# Fitting a minibinder to the strands and loops of a pterin synthase

The surface covered by this binder was a patch of strands and neighboring loops on 6-pyruvoyltetrahydropterin/6-carboxytetrahydropterin synthase. It offered a mixture of exposed backbone, polar and charged side chains, and a few nonpolar ones. The binder was a helical protein of 90 residues.

Target sequence: MTDHSYELTVRRSFIAQHFLTVPDPGAEGDPHSHQYTVEVRFGGSELGEYGYLVDIDAVEAILDDLEGRYRDQLLNELPEFDGQNPSVERFARLFGDRVEQALTDPTPDHLQIRMWEDEVSWASHSRSLGT

Starting binder: RRRRSSYLSREFFLRRRGSRVSPEELEEYVDDDFLDELEEAGEKGDKERRRELYDRAIEKYRERGGDNFELYNAIMSYIIYYYRVVKALR

A model of the two together, with the target as the first chain:
């Protein structure tokens, strides 16, 4: 269910803060802000009844909610990070978890989150959507 | 006359970070009265009060345009840094 020929991407940007919780983190152990950009990419091999891969209005509403959750927050204190280092890799997965939980449209069969923490660095997480 | 450890001063924090924000700019958002409230929150481990102070600074920043990432970073990072240091020492 990972073979897809249609894709739709939506982007959001927001600022949040974190500090690293690794041993001997240096300056990264001090709180600091990032301008995150999240790229939410849906994939699928088929389109719905009206030719859409996904209801984009529903996607925008999900992303409005998630932006509201993360914007201006200290990520380390949010429960989904569970006291763990809020790496961009982990953030990408957790963001995708919440997109998947909120999505009711059955048409897309793939979700990729790409999370940028600056202009050059990103991490991504991909998953199959189903059933 | 404020009785603050040197490592909690605006100047020390900004220099430690290599920030381009001046101590005077930061003081417009996080002045000594603000720091007095923040210190009490840190001493008590009062995350809710810290969040209220954090939101107050965010609101002020956005009322003045809200378009300077370096300033945003300095303000919010200093608030969290100050709180954490005070909490760890008490």
């Amino acid at each position: 269910m990972t073979d897809h020929s249609y894709e739709l991407t939506v982007r959001r940007s927001f600022i949040a803060q974190h500090f690293l919780t690794v041993p001997d983190p240096g300056a990264e152990g001090d709180p600091h802000s990032h301008q995150y950009t999240v790229e939410v990419r849906f994939g699928g091999s088929e389109l719905g009844e009206y030719g859409y891969l996904v209801d984009i209005d529903a996607v925008e509403a999900i992303l409005d909610d998630l932006e509201g959750r993360y914007r201006d927050q200290l990520l380390n204190e949010l429960p989904e990070f569970d006291g763990q280092n809020p790496s961009v890799e982990r953030f990408a997965r957790l963001f995708g978890d919440r997109v998947e939980q909120a999505l009711t449209d059955p048409t897309p069969d793939h979700l990729q989150i790409r999370m940028w923490e600056d202009e050059v660095s990103w991490a991504s997480h991909s998953r199959s959507l189903g059933t | 006359r404020r009785r603050r450890s040197s490592y909690l001063s605006r100047e020390f924090f900004l220099r430690r970070r290599g920030s381009r924000v001046s101590p005077e700019e930061l003081e417009e958002y996080v002045d000594d009265d603000f720091l007095d409230e923040l210190e009490e929150a840190g001493e008590k481990g009062d995350k809710e009060r810290r969040r209220e102070l954090y939101d107050r600074a965010i609101e002020k920043y956005r009322e003045r345009g809200g378009d300077n990432f370096e300033l945003y970073n300095a303000i919010m990072s200093y608030i969290i840094y100050y709180y954490r240091v005070v909490k760890a020492l008490r």

The binder's fifth helix lay across the target's strand residues Ile15, Gln17, Ser33 and Gln35 and reached the loop residues Phe19, Pro31 and Leu74. Its fourth helix faced the target's Arg71, Asp72 and Glu77, while its first approached Asp30 and Pro31.

All the complexes here were computer models, and every binding outcome was a prediction drawn from them. Each trial mutated the binder and was compared with the running best, initially the starting design.

## The fifth helix against the strands

Trial 1 made S77F, replacing a binder serine that hydrogen bonded to the target's Gln17 and the backbone of Pro31. The mutation was predicted to be severely damaging. The variant could not be placed reliably on the target, so its contacts were unknown. Plausibly, a bulky ring could neither fit the serine's space nor replace its hydroxyl.

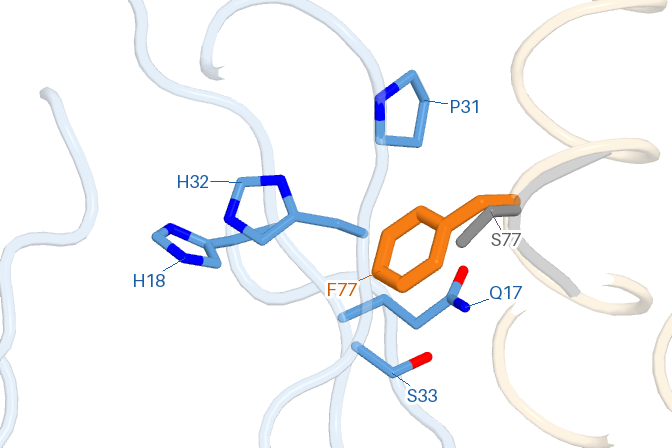
S77F laid onto the earlier design's pose near target Gln17, Pro31 and Ser33, with the old side chain gray, the new one orange and target residues blue. Dashes in these pictures mark polar contacts in a single prediction; only those that persist from model to model count as bonds in the text.

Trial 2, Y72F, removed the hydroxyl from a binder tyrosine that rested against the target's Ile15 and Ser33 and hydrogen bonded to its Asp72. The result was a poorer predicted binder and was dropped. Phenylalanine lay against Ile15 and Asp72 but could not supply the hydrogen bond, the likely source of the loss.

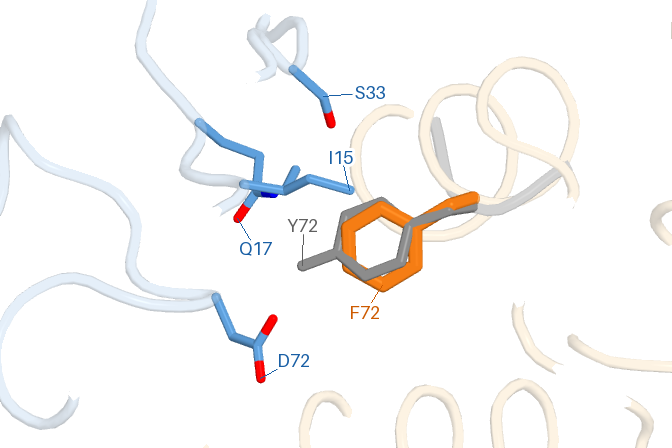
Y72F with target Ile15, Gln17, Ser33 and Asp72.

## Around the target's Gln17 and Ser33

In trial 3, Y54K replaced a fourth-helix tyrosine that leaned on the target's Gln17. This was predicted to be advantageous and became the running best. Lysine hydrogen bonded to the backbone of the target's Asp72, and the binder's Met76 gained contact with that aspartate as its Ile58 lost it. A flexible, positive side chain probably suited this acidic spot better than a ring.

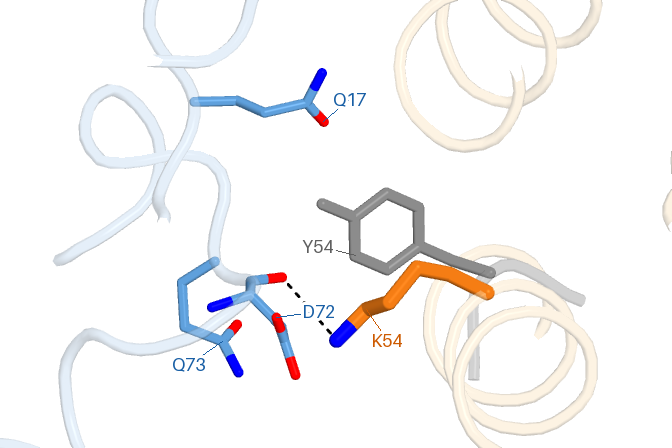
Y54K with target Gln17, Asp72 and Gln73.

Trial 4 introduced N73D where the binder's asparagine sat against the target's Ser33, hydrogen bonding to its side chain and backbone. The variant was a better predicted binder and was carried forward. Aspartate kept the same contacts. Elsewhere, the binder's Tyr72 gained a hydrogen bond to the target's Gln17, and its Arg17 lost its contact and salt bridge with Asp30. A carboxylate may have accepted hydrogen bonds from Ser33 more strongly, though the contacts alone did not settle this.

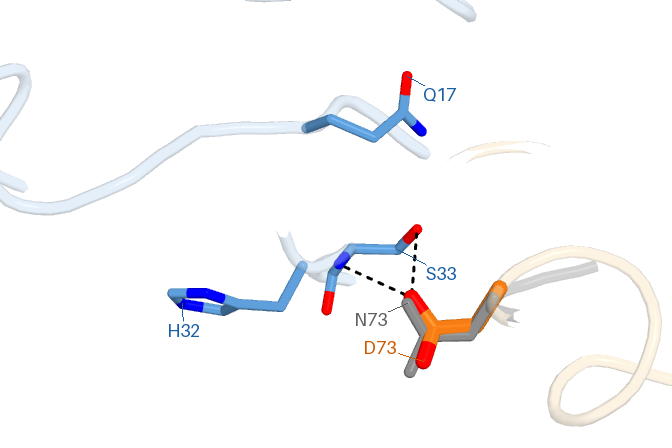
N73D with target Gln17, His32 and Ser33.

## Along the fourth and fifth helices

Trial 5 made Y61F at a fourth-helix position with no lasting target contact. It was predicted to be tolerated, with essentially no change, and was not adopted. Phenylalanine also stayed clear of the target, which probably explained the indifference, although the binder's Tyr72 stopped packing against the target's Asp72.

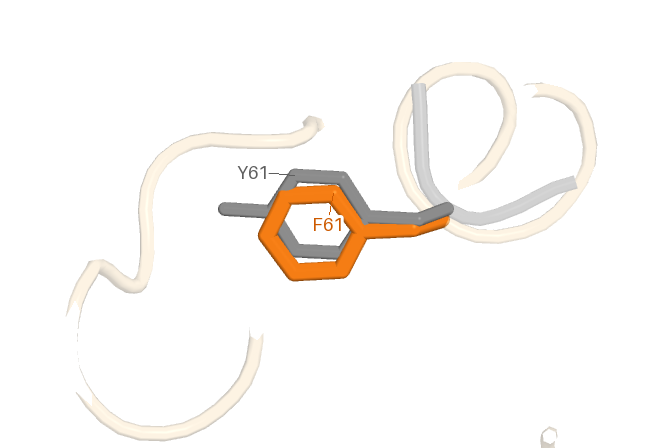
Y61F, with no target residue close enough to draw.

Trial 6 combined R50I + Y72H. The binder's Arg50 had formed a salt bridge with the target's Glu77, while its Tyr72 touched Ile15 and hydrogen bonded to Gln17 and Asp72. Together they gave a far poorer predicted binder. Isoleucine found no stable partner, and histidine kept Ile15 and the bond to Asp72 but lost Gln17. The binder's Arg51 also lost a salt bridge to Glu77, and Lys54 its backbone bond. Either mutation could have been responsible.

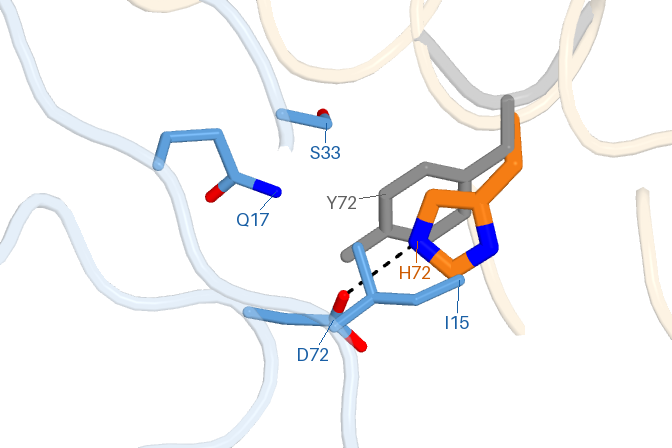
Y72H with target Ile15, Gln17, Ser33 and Asp72.

In trial 7, R62E + D73E altered the binder's Arg62, which paired with the target's Asp72 while lying near Arg71, and its Asp73, the partner of Ser33. The pair was predicted to be highly damaging. Glu62 reversed the charge arrangement, pairing with Arg71 but sitting near Asp72. Glu73 kept the bonds to Ser33 and also touched His32. Repulsion from Asp72 or the extra length at position 73 might have been the cause, but the trial could not separate them.

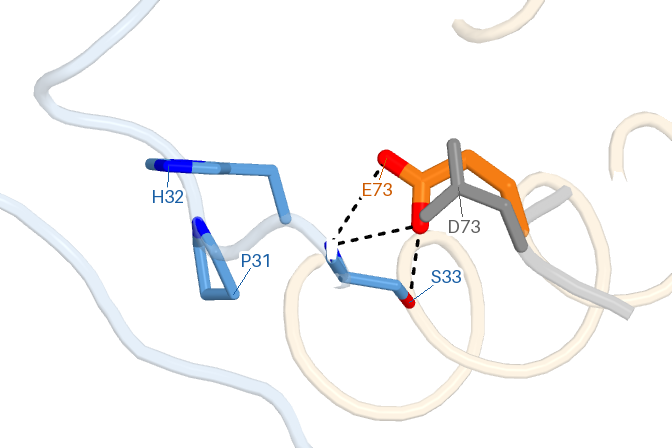
D73E with target Pro31, His32 and Ser33.

Trial 8 returned to Y72F, now in a binder carrying Lys54 and Asp73, where the tyrosine touched the target's Ile15 and hydrogen bonded to both Gln17 and Asp72. The predicted damage was large, and the tyrosine stayed. Phenylalanine retained only Ile15, and the binder's Met76 came away from Asp72 as Ile58 moved against it. The hydroxyl appeared to matter more once it also engaged Gln17.

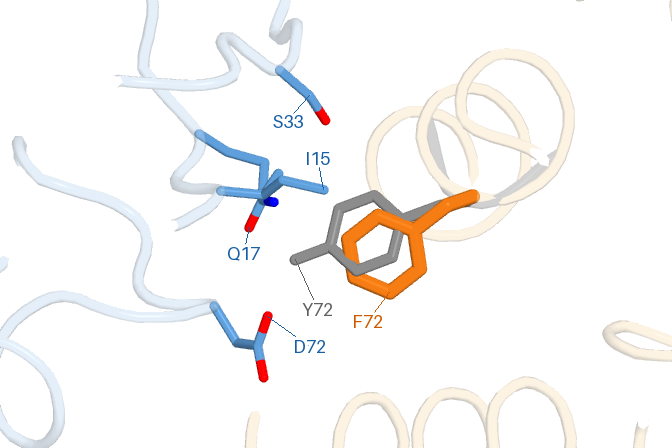
Y72F in the Lys54 and Asp73 background, with target Ile15, Gln17, Ser33 and Asp72.

## The neighborhood of the target's Asp72

Trial 9 paired P23V + I58L. The binder's Pro23, in the second helix, had no regular target contact, and its Ile58 only grazed the target's Asp72. A better predicted binder emerged and became the running best, with both mutations kept. Valine remained off the interface, while leucine settled against Asp72. Leucine's shape may have filled the gap better, but replacing a helical proline could also have helped the fold, and neither was tested alone.

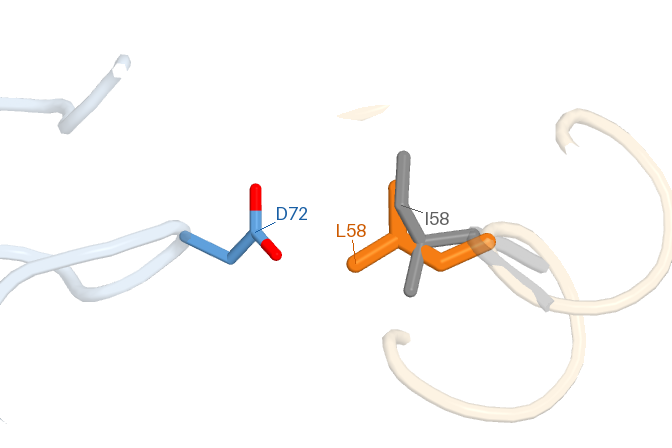
I58L with target Asp72.

Trial 10 made R17K + Y72L, changing the binder arginine that hydrogen bonded to the target's Pro31 backbone and the tyrosine that linked Ile15, Gln17 and Asp72. This combination was predicted to be very damaging. Lysine merely brushed His32, and leucine touched only Ile15. Losing the tyrosine's hydrogen bonds fitted the earlier phenylalanine results, though the change at position 17 may have contributed.

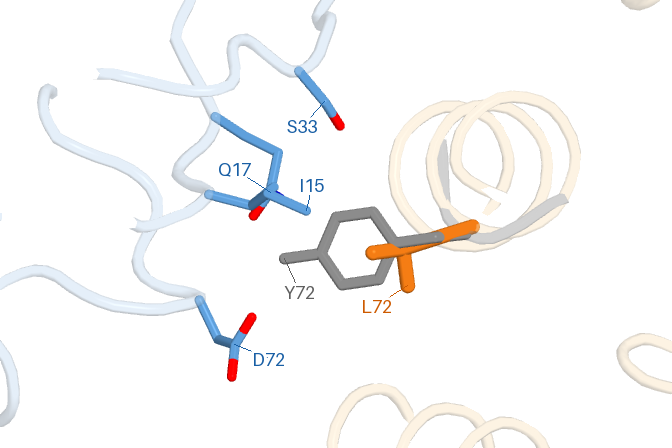
Y72L with target Ile15, Gln17, Ser33 and Asp72.

Trial 11, L58E, replaced the binder leucine lying against the target's Asp72. It produced a much poorer predicted binder. Glutamate still touched the aspartate but brought a negative charge beside it, and the binder's Met76 lost its own contact there. Charge repulsion was the likely explanation.

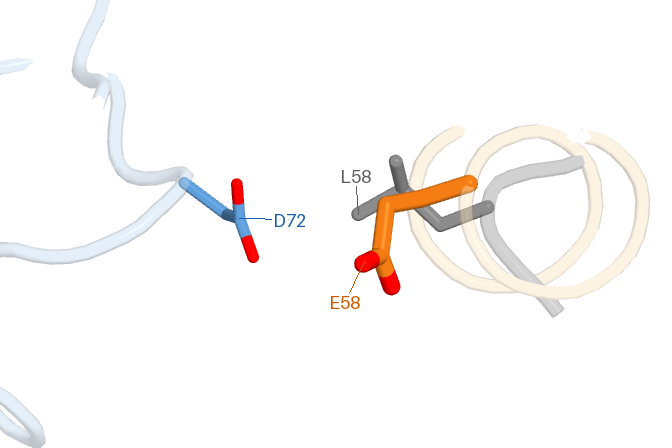
L58E with target Asp72.

## The fifth helix from strands to loops

In trial 12, M76G removed the binder side chain that lay across the target's Gln17 and Asp72. The mutation was predicted to be damaging. Glycine scarcely reached Gln17, and the binder's Tyr72 lost its hydrogen bond to that residue, although Lys54 gained one. Methionine probably filled space between the polar groups, and glycine may also have loosened the helix.

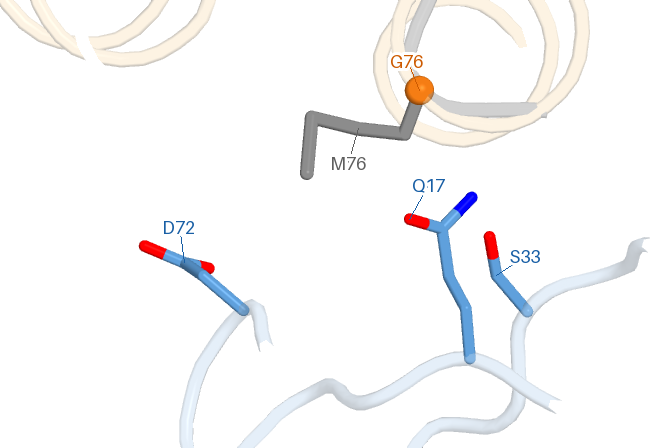
M76G with target Gln17, Ser33 and Asp72.

Trial 13 made I80S, where the binder's isoleucine nestled among the target's Gln17, Pro31 and Leu74. Predicted binding became far poorer. Serine touched only Pro31, and the binder's Arg51, Lys54 and Tyr72 lost polar links to Glu77, Asp72 and Gln17, respectively. The isoleucine seemed to be a nonpolar anchor that helped hold other contacts in register.

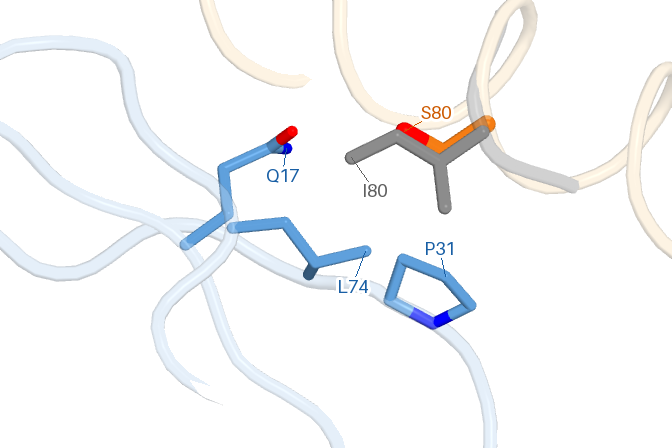
I80S with target Gln17, Pro31 and Leu74.

Trial 14 introduced R84Q at the binder arginine resting on the target's Phe19. The swap was predicted to be tolerated, leaving the running best unchanged. Glutamine rested on the same ring, suggesting that this contact needed some side-chain length but no positive charge.

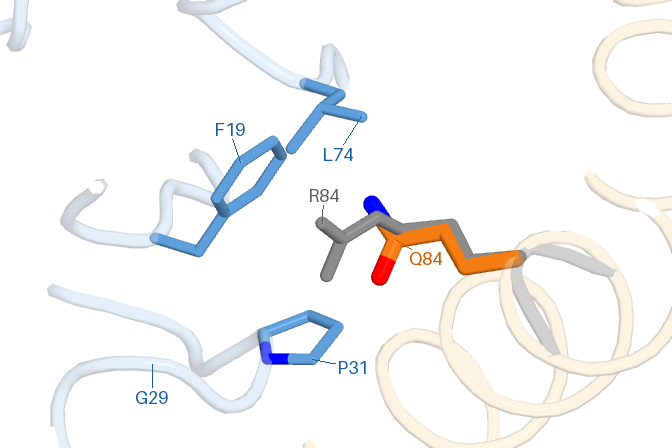
R84Q with target Phe19, Gly29, Pro31 and Leu74.

Trial 15, D73M, replaced the binder aspartate hydrogen bonded to the side chain and backbone of the target's Ser33. This variant was a far poorer predicted binder, and modeling found no dependable placement for it. Its contacts could not be read, but a longer, nonpolar side chain would presumably have left Ser33 without the partner that asparagine and aspartate had provided.

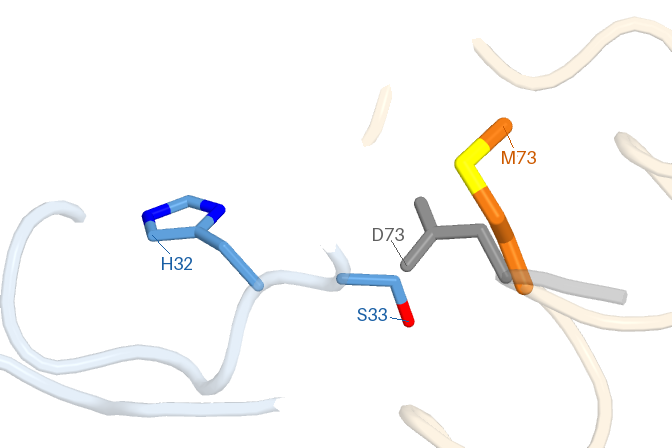
D73M with target His32 and Ser33.

## The rim of the interface

Trial 16 combined R17L + F69V. The binder's Arg17 had bonded to the target's Pro31 backbone, and its Phe69 had covered Ile15, Ser33 and Gln35. The pair was predicted to be damaging. Leucine made only glancing contact with Pro31, and valine no longer held contact with the target. Both the missing hydrogen bond and the uncovered strand surface were plausible causes.

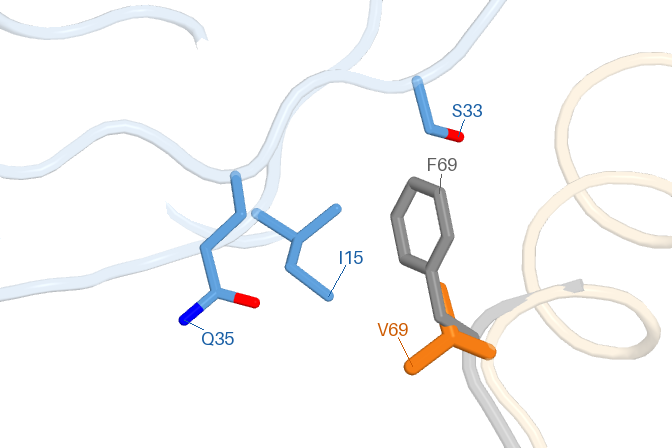
F69V with target Ile15, Ser33 and Gln35.

Trial 17 made L58F + R62N, changing the binder leucine that touched the target's Asp72 and the arginine that formed a salt bridge with it. A much poorer predicted binder resulted. Phenylalanine still met Asp72, but asparagine had no consistent partner, and the binder's Met76 lost contact with the aspartate. The lost salt bridge, crowding by the ring, or both could have accounted for it.

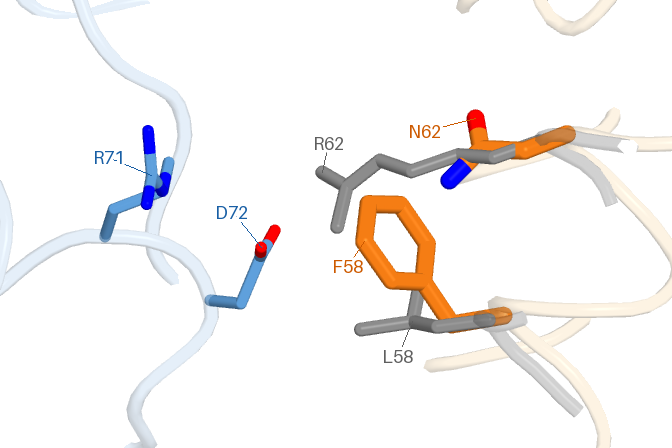
L58F + R62N with target Arg71 and Asp72.

In trial 18, R50A + R51N replaced the binder arginines that formed salt bridges with the target's Glu77. This was predicted to be damaging and was not kept. Neither new residue engaged the target steadily, and the binder's Met76 drew away from Gln17 and Asp72. Positive charge facing Glu77 probably helped, though the share of each arginine remained unknown.

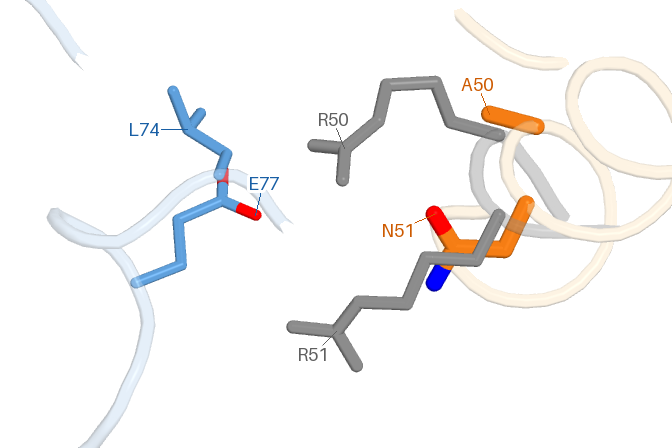
R50A + R51N with target Leu74 and Glu77.

## The assembled interface

The best design overall came from trial 9 and carried P23V + Y54K + I58L + N73D. It was a far better predicted binder than the starting design, with a confidently modeled interface.

Final binder: RRRRSSYLSREFFLRRRGSRVSVEELEEYVDDDFLDELEEAGEKGDKERRRELKDRALEKYRERGGDNFELYDAIMSYIIYYYRVVKALR

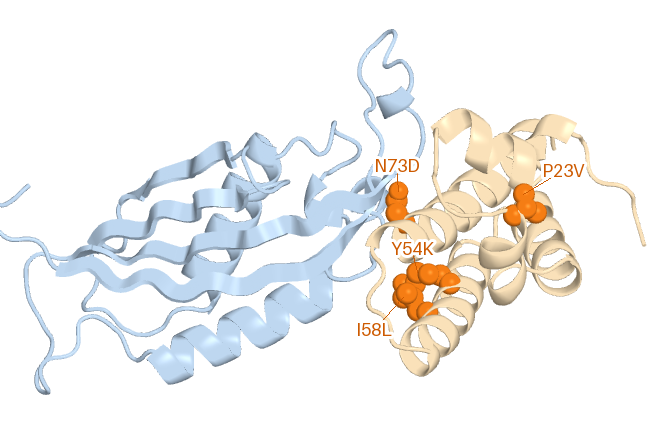
The whole final complex, with the target pale blue, the binder pale orange and side chains that differ from the start as orange spheres.

## What this target wants from a binder

Along the binder's fifth helix, the predictions favored closely fitted polar groups set among nonpolar side chains. Position 72 wanted tyrosine, with its ring on the target's Ile15 and its hydroxyl reaching Gln17 and Asp72. Position 73 wanted a short hydrogen-bond acceptor for Ser33, preferably aspartate, and position 77 suited a small serine beside Pro31. Methionine at 76 and isoleucine at 80 supplied the packing, probably helped by phenylalanine at 69. Position 84 accepted arginine or glutamine.

On the fourth helix, the predictions favored lysine at 54 and an uncharged side chain such as leucine at 58, both facing the target's Asp72. They also supported keeping arginines at 50, 51 and 62, and at 17 on the first helix, although that evidence came only from paired mutations.

The models argued against a bulky ring at binder position 77, methionine at 73, loss of the hydroxyl at 72, very small residues at 76 or 80, and negative charge beside the target's Asp72.